# Mutations in a nanobody directed at alanine-phosphoribitol ligase

The nanobody covered a largely helical surface of alanine-phosphoribitol ligase from Bacillaceae, where exposed aliphatic side chains lay among acidic ones and continued into an adjoining loop. None of the binders was made or assayed, and all structures and binding effects were computed.

Target sequence: MNKEEFIEVAKEIVESDKLELESSFKELGMDSTHVIELLIEYEVEYNIDILDDNLNLDDIKTLGDAYDYISKLVSTK

Starting nanobody: QVQLQESGGGLVQAGGSLRLSCAVSGITEVIDRFYWYRQAPGKQRELVAIINRDGFTLYADSAKGRFTISRDNTKNTVYLQMDNLKPEDTAVYYCNARNEISRYWGQGTQVTVSS

Structure prediction before any mutation:
């Protein structure tokens, strides 16, 4: 899955121009609901179900963690 | 034509309960996911809960422990049981349904919680 395209989608939702895979959701001011809503955008983009693989939000702390999770769903659908 | 019809909203005192329903018509396919969203005046629409076709659920922090999403696949209907309601829960509640091809929105049902 293309990291640059993933980040570009995230920038529209987070409304930040300086977003990297290392970016922490907590430091961006995002609570767990914001993170879930971000993940839902990729359901539409990639036609996946974010509940298919035991989503644990405690493991999704950075944009890179979200990327790894979504990449796994796309590769296994 | 696919239609989503929410019902069960209304006026309730704080601490009370409501049960929302959303029935899907005009489609024979099983809905893959149902979502409940809500929008309070002057605020952005926010997610409340998700349920997929296997019955796995996910809740927004504001809903955890008070709200329960469920579905009846034989009726193509999703429910939101709302307990211990607070004035902050006052909003229009929208159901949203997704299959492999499309997403469908309802027109919403008003929930008003008085103090």
């Amino acid at each position: 899955m293309n990291k640059e395209e993933f980040i570009e989608v995230a920038k529209e939702i987070v409304e930040s121009d300086k977003l990297e895979l290392e970016s922490s959701f907590k430091e961006l001011g995002m609570d767990s609901t914001h993170v879930i809503e971000l993940l839902i955008e990729y359901e539409v983009e990639y036609n996946i179900d974010i509940l298919d693989d035991n989503l644990n939000l405690d493991d999704i702390k950075t944009l890179g963690d979200a990327y790894d999770y979504i990449s796994k769903l796309v590769s296994t659908k | 034509q696919v239609q989503l019809q929410e019902s069960g909203g209304g006026l309730v005192q704080a601490g009370g309960s409501l049960r929302l329903s959303c029935a899907v018509s005009g489609i024979t396919e099983v809905i893959d996911r149902f979502y409940w969203y809500r929008q309070a005046p002057g605020k952005q629409r926010e997610l409340v809960a998700i349920i997929n076709r296997d019955g796995f659920t996910l809740y927004a922090d504001s809903a955890k422990g008070r709200f329960t999403i469920s579905r009846d696949n034989t009726k193509n209907t999703v429910y939101l049981q709302m307990d211990n309601l607070k004035p902050e829960d006052t909003a229009v509640y929208y159901c949203n349904a997704r299959n492999e091809i499309s997403r469908y929105w309802g027109q919403g049902t008003q929930v008003t919680v008085s103090s």

Numbering runs sequentially along each chain and follows no antibody scheme. Initially, binder Y35, L47, I50, F56 and L58 covered a hydrophobic patch formed by target I36, I40, L51 and L55. Binder R33 formed salt bridges with target E43 and D49, and binder R98 also paired with E43. Each mutant was built from the best design so far, called the working design.

## F56->T and E100->D

In silico, F56->T with E100->D sharply lowered affinity. Binder F56 had rested against target L51, while binder E100 had grazed target N47. The mutant could not be placed reliably on the target, so neither mutation could be singled out, and the starting design was retained.

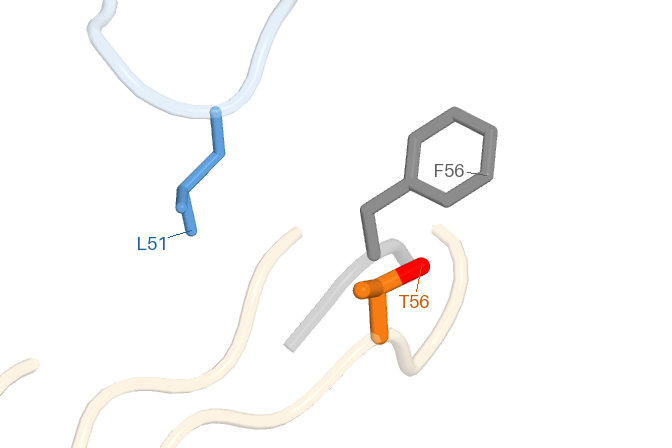
Binder F56->T beside target L51, with the old side chain in gray, the new one in orange and the target residue in blue. Only one of the repeated predictions is pictured each time, with dashes for its possible hydrogen bonds; only those that persist from model to model count as bonds in the text.

## R33->K and F56->T

The variant with R33->K and F56->T was predicted to bind more strongly than the starting design. In CDR1, lysine preserved the salt bridges to target E43 and D49. The smaller threonine in CDR2 only brushed target L51, while binder I101 gained packing against target N47. Lysine may have fitted the acidic pair better, although this comparison did not separate the mutations. Both were carried forward.

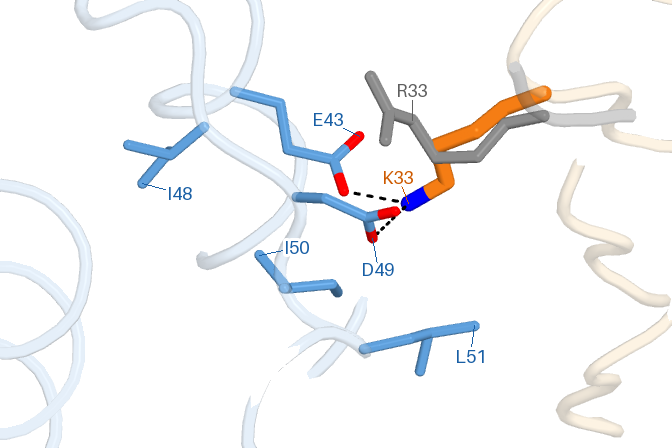
Binder R33->K with target E43, D49 and neighboring loop residues.

## Y35->I and I50->V

Where Y35->I and I50->V were made, predicted affinity fell steeply. Both binder residues had packed against target I40, and Y35 had also hydrogen-bonded to target E43. No dependable binding mode remained, plausibly because the shorter side chains covered I40 poorly and lacked the hydroxyl. The pair was discarded.

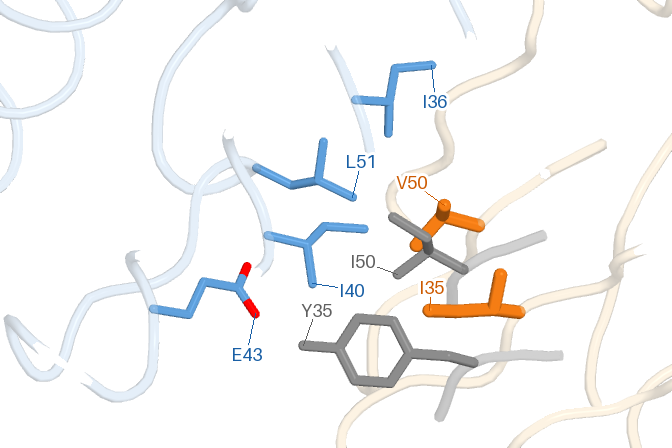
Binder Y35->I and I50->V with target I36, I40, E43 and L51.

## K33->R and I101->T

With K33->R and I101->T present, the binder's modelled hold loosened greatly. Binder K33 had paired with target E43 and D49, and binder I101 had lain against target N47. The mutant had no reliable placement, although arginine had made those same salt bridges in the starting design. The contacts did not explain the loss, and neither mutation was kept.

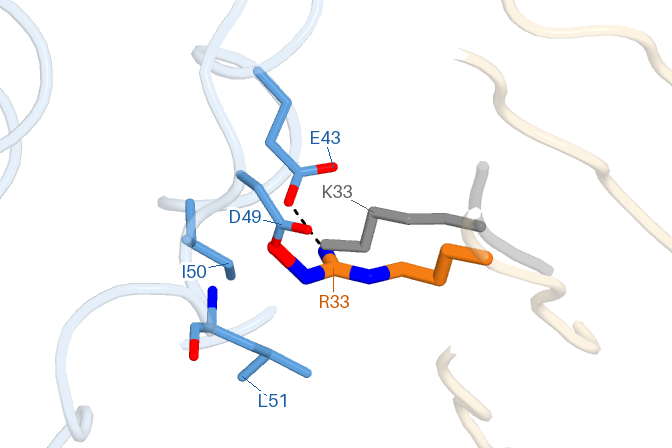
Binder K33->R with target E43, D49, I50 and L51.

## Y35->R and L58->A

In terms of predicted binding, Y35->R with L58->A made the binder far inferior to the working design. The mutations removed an aromatic ring from target I40 and a leucine from target I36 and L51. Reduced hydrophobic coverage probably explained why no convincing complex emerged, and the working design stood.

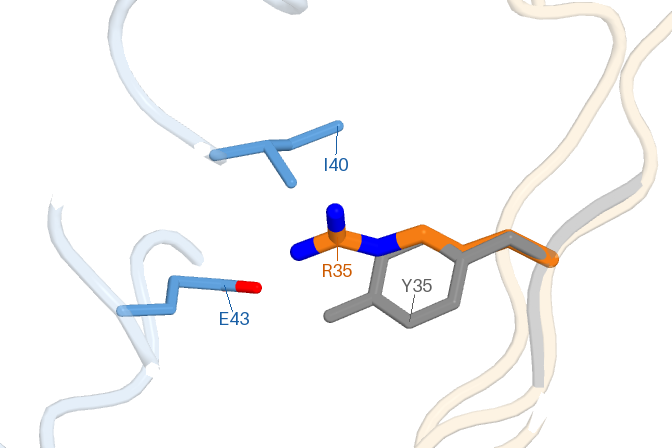
Binder Y35->R near target I40 and E43, with the mutant laid onto the earlier design's pose.

## I50->Y and E100->N

In the presence of I50->Y and E100->N, computed binding appeared greatly diminished. Binder I50 had packed against target I40, whereas E100 had only skimmed target V44 and N47. A bulky tyrosine may have crowded the hydrophobic patch, but the mutant's placement was too uncertain to show this. Both mutations were dropped.

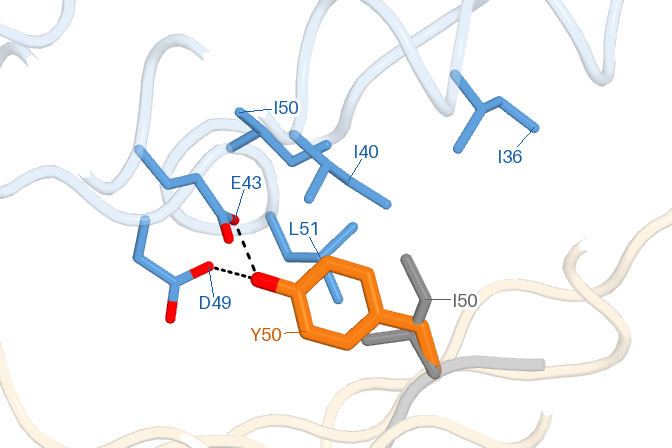
Binder I50->Y amid target residues including I36, I40, E43 and L51.

## N52->Q and T56->V

In silico, N52->Q with T56->V reduced affinity severely. Binder N52 had hydrogen-bonded to target D49 and packed against target L51, which T56 touched lightly. The longer glutamine may have misplaced its amide, though valine also removed a hydroxyl nearby. No trustworthy complex was obtained, and the pair was set aside.

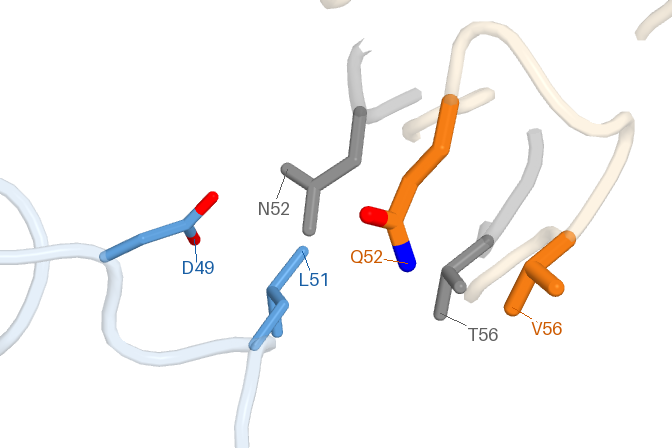
Binder N52->Q and T56->V with target D49 and L51.

## Y35->D and E100->V

The variant with Y35->D and E100->V was expected to bind far more weakly than the working design. Aspartate replaced the ring on target I40 and would have brought a negative charge toward target E43. This seemed a likelier cause than losing the marginal contacts of binder E100, but the mutant had no clear binding mode. It was not retained.

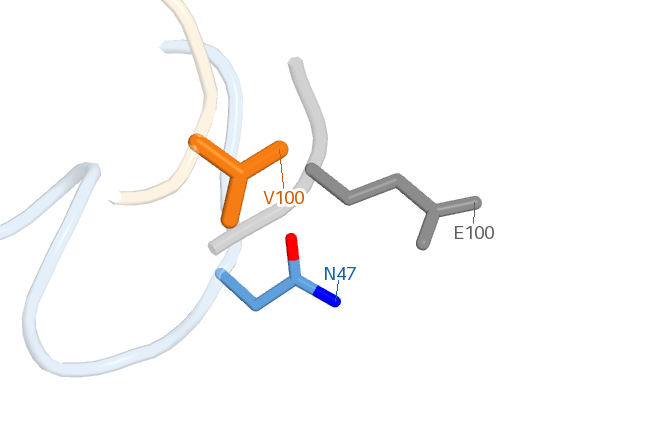
Binder E100->V beside target N47.

## E100->D

Where E100->D was made alone, predicted affinity was roughly preserved, and the working design was kept. The shorter acid still grazed target N47 but no longer reached V44. This mutant differed from the poorly performing first mutant only in having lysine at binder position 33, which supported lysine over arginine, at least alongside T56 and D100.

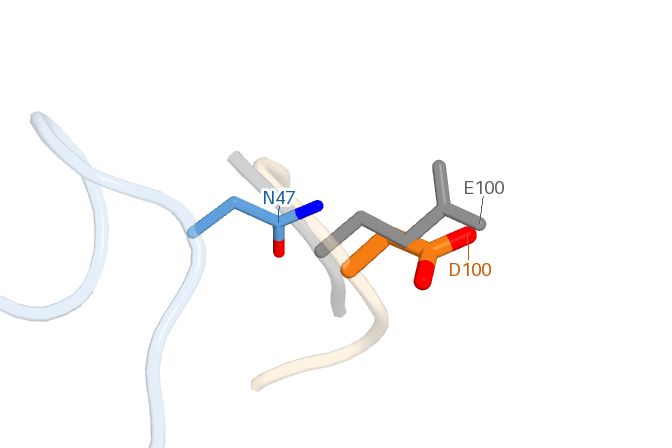
Binder E100->D beside target N47.

## L58->N and E100->H

With L58->N and E100->H present, the computed hold on the target weakened drastically. Binder L58 had spanned target I36 and L51, a nonpolar surface presumably ill suited to asparagine. The part played by histidine at the rim was unknown, as the mutant could not be positioned with confidence. Neither mutation was adopted.

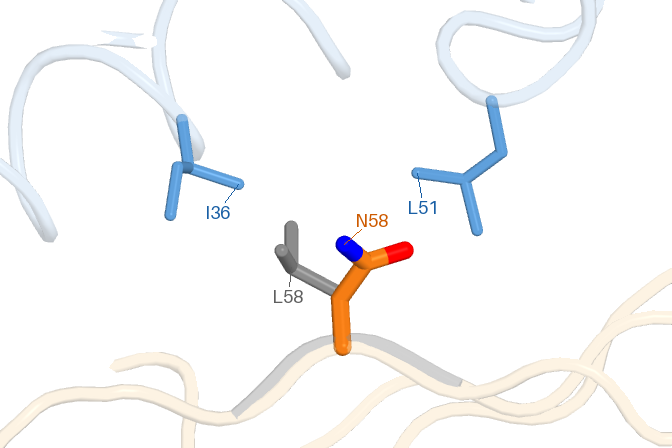
Binder L58->N near target I36 and L51, with the mutant laid onto the earlier design's pose.

## E29->F and R103->I

In terms of predicted binding, E29->F with R103->I made the binder superior to the working design. Binder position 29 made no lasting target contact before or after, while position 103 packed against target V44 in both forms. Isoleucine may have matched that valine better than a flexible, charged arginine, although an indirect effect of F29 remained possible. Both entered the working design.

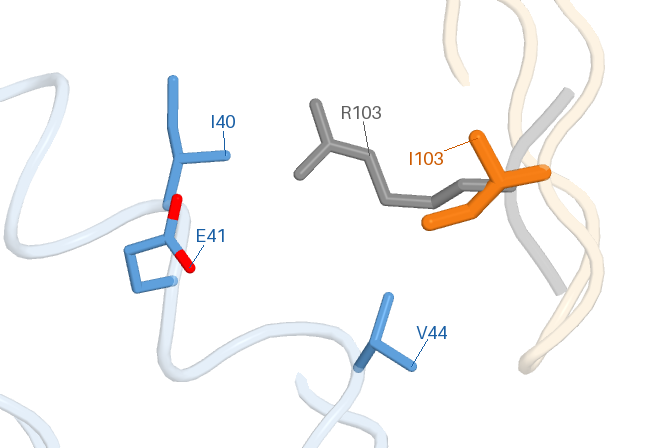
Binder R103->I with target I40, E41 and V44.

## V30->P

In the presence of V30->P, modelled binding appeared much reduced. Neither valine nor proline engaged the target consistently, yet binder I101 lost its packing against target N47. Proline restricts the backbone and may have reshaped CDR1 enough to disturb CDR3. Valine was retained.

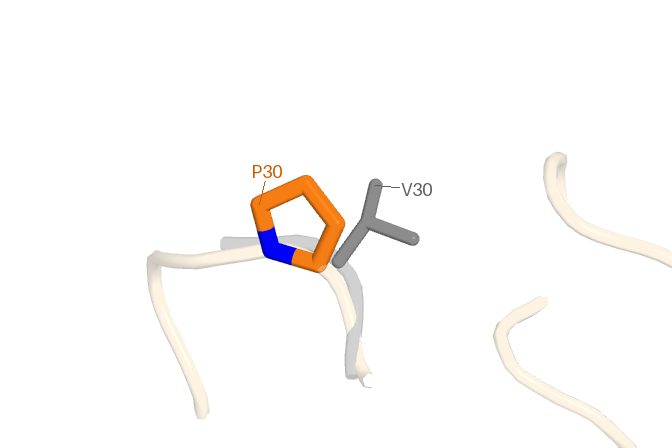
Binder V30->P, with no target residue close enough to be drawn.

## Y35->E and Y59->D

In silico, Y35->E with Y59->D lowered affinity substantially. Binder Y35 had engaged target I40 and E43, and Y59 had lightly touched target I36. Exchanging both rings for carboxylates probably cost packing and added repulsion from the acidic surface. No reliable complex resulted, and the pair was rejected.

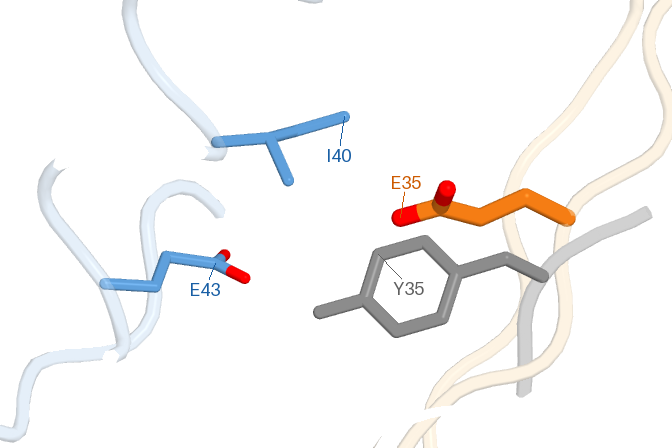
Binder Y35->E with target I40 and E43.

## Y35->R and R98->H

The variant with Y35->R and R98->H was predicted to bind much more weakly than the working design. Binder R98 had formed a salt bridge with target E43 and hydrogen bonds to target N47 and the backbone of E43 and I48. Histidine, shorter and mostly neutral, was unlikely to sustain that network, and the Y35 ring on target I40 was removed simultaneously. The mutant lacked a credible placement and was discarded.

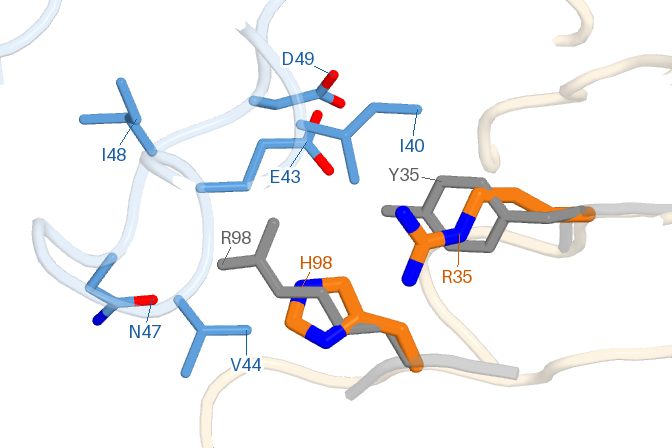
Binder R98->H and Y35->R, laid onto the earlier design's pose, near target residues including I40, E43, N47 and I48.

## Y59->T and I101->L

Where Y59->T and I101->L were made, computed affinity dropped sharply. Threonine gave up a faint contact with target I36, while leucine kept the packing against target N47 and added V44. These modest changes did not account for so large a decline. The working design was unchanged.

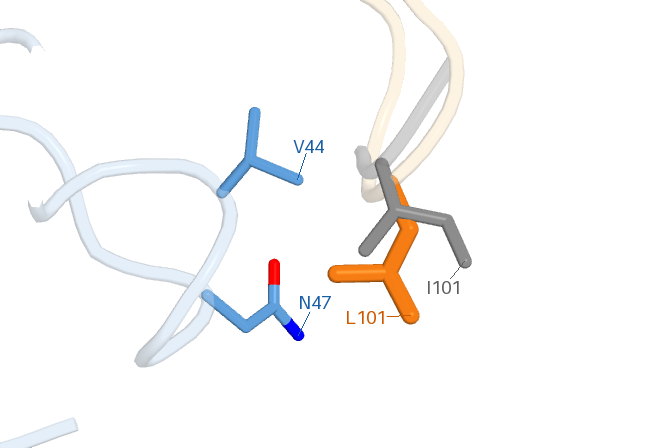
Binder I101->L with target V44 and N47.

## S102->D

With S102->D present, the binder's predicted hold tightened. This CDR3 position made no persistent target contact as either serine or aspartate, so the contacts offered no explanation. An effect on the loop between binder I101 and I103 was conceivable. The mutation was carried forward.

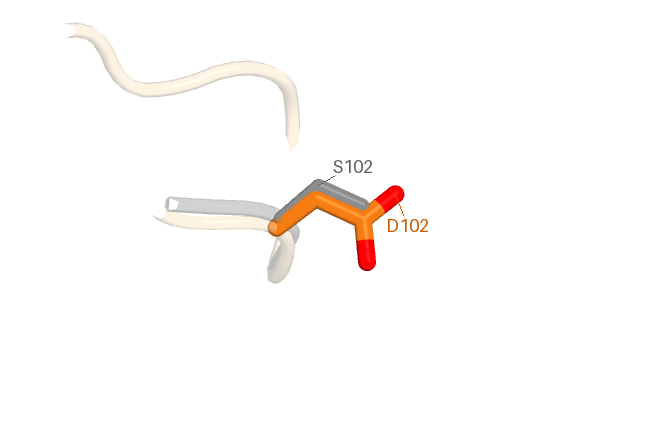
Binder S102->D, with no target residue near enough to be drawn.

## V30->P in the D102 background

In terms of modelled binding, V30->P made the binder inferior to the updated working design. Position 30 again had no stable target contact. Binder N52 regained a hydrogen bond to target D49, but target N47 lost both its hydrogen bond from R98 and its packing with I101. This again suggested an indirect disturbance of CDR3, and proline was rejected.

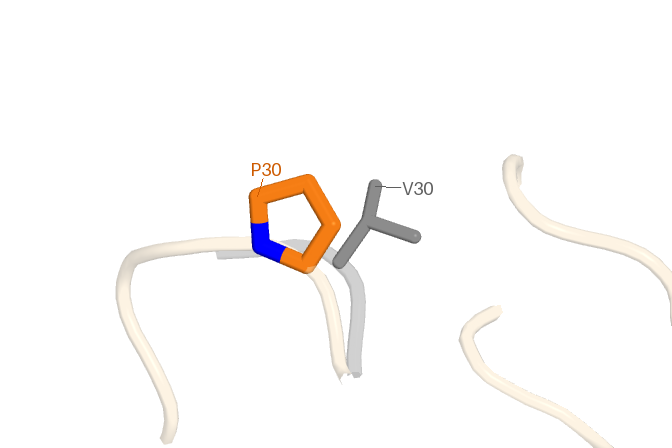
Binder V30->P, with no target residue within drawing range.

## I101->T

In the presence of I101->T, predicted binding appeared essentially unaffected, and isoleucine was kept. Threonine packed against target N47, as isoleucine had, and also against V44. This tolerance hinted that K33->R had driven the earlier loss when paired with I101->T, although the background had since changed.

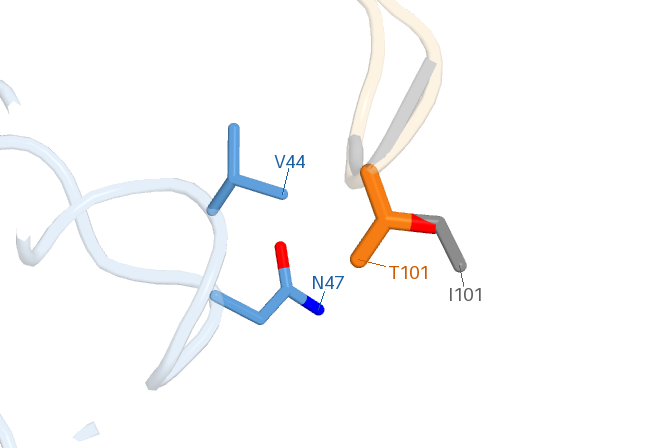
Binder I101->T with target V44 and N47.

## The final design and the target's preferences

The best design overall carried E29->F, R33->K, F56->T, S102->D and R103->I. It was predicted to bind far better than the starting nanobody, with a confidently modelled interface.

Final sequence: QVQLQESGGGLVQAGGSLRLSCAVSGITFVIDKFYWYRQAPGKQRELVAIINRDGTTLYADSAKGRFTISRDNTKNTVYLQMDNLKPEDTAVYYCNARNEIDIYWGQGTQVTVSS

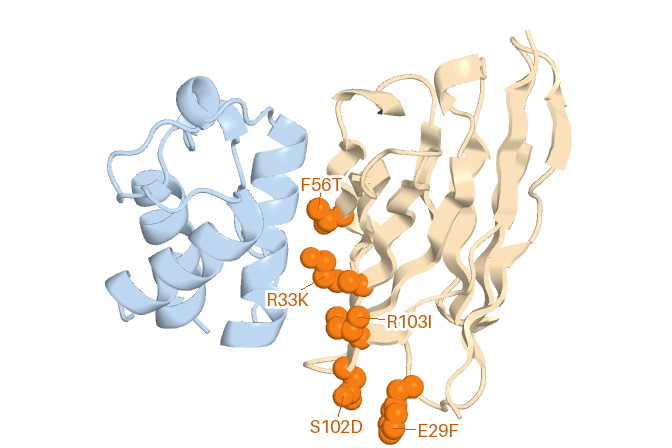
The final complex, with the target in pale blue, the binder in pale orange and side chains differing from the start as orange spheres.

The predictions favored a hydrophobic center, with binder Y35, L47, I50 and L58 covering target I36, I40 and L51, and a small T56 sufficing beside L51. Around it, they favored binder K33 against target E43 and D49, and a long, basic R98 linking E43 to the adjoining loop. Binder I101 and I103 extended the packing to target N47 and V44. Framework A60 and D61 met target T33 and S32, but like L47 were never varied.

Aspartate was favored at binder position 102 and tolerated at 100, and threonine was tolerated at 101. The predictions disfavored proline at 30 and arginine at 33 alongside T56. They also disfavored every mutant that replaced binder Y35, I50, N52, L58, Y59 or R98, although each of those replacements came with a second mutation, leaving its individual cost uncertain.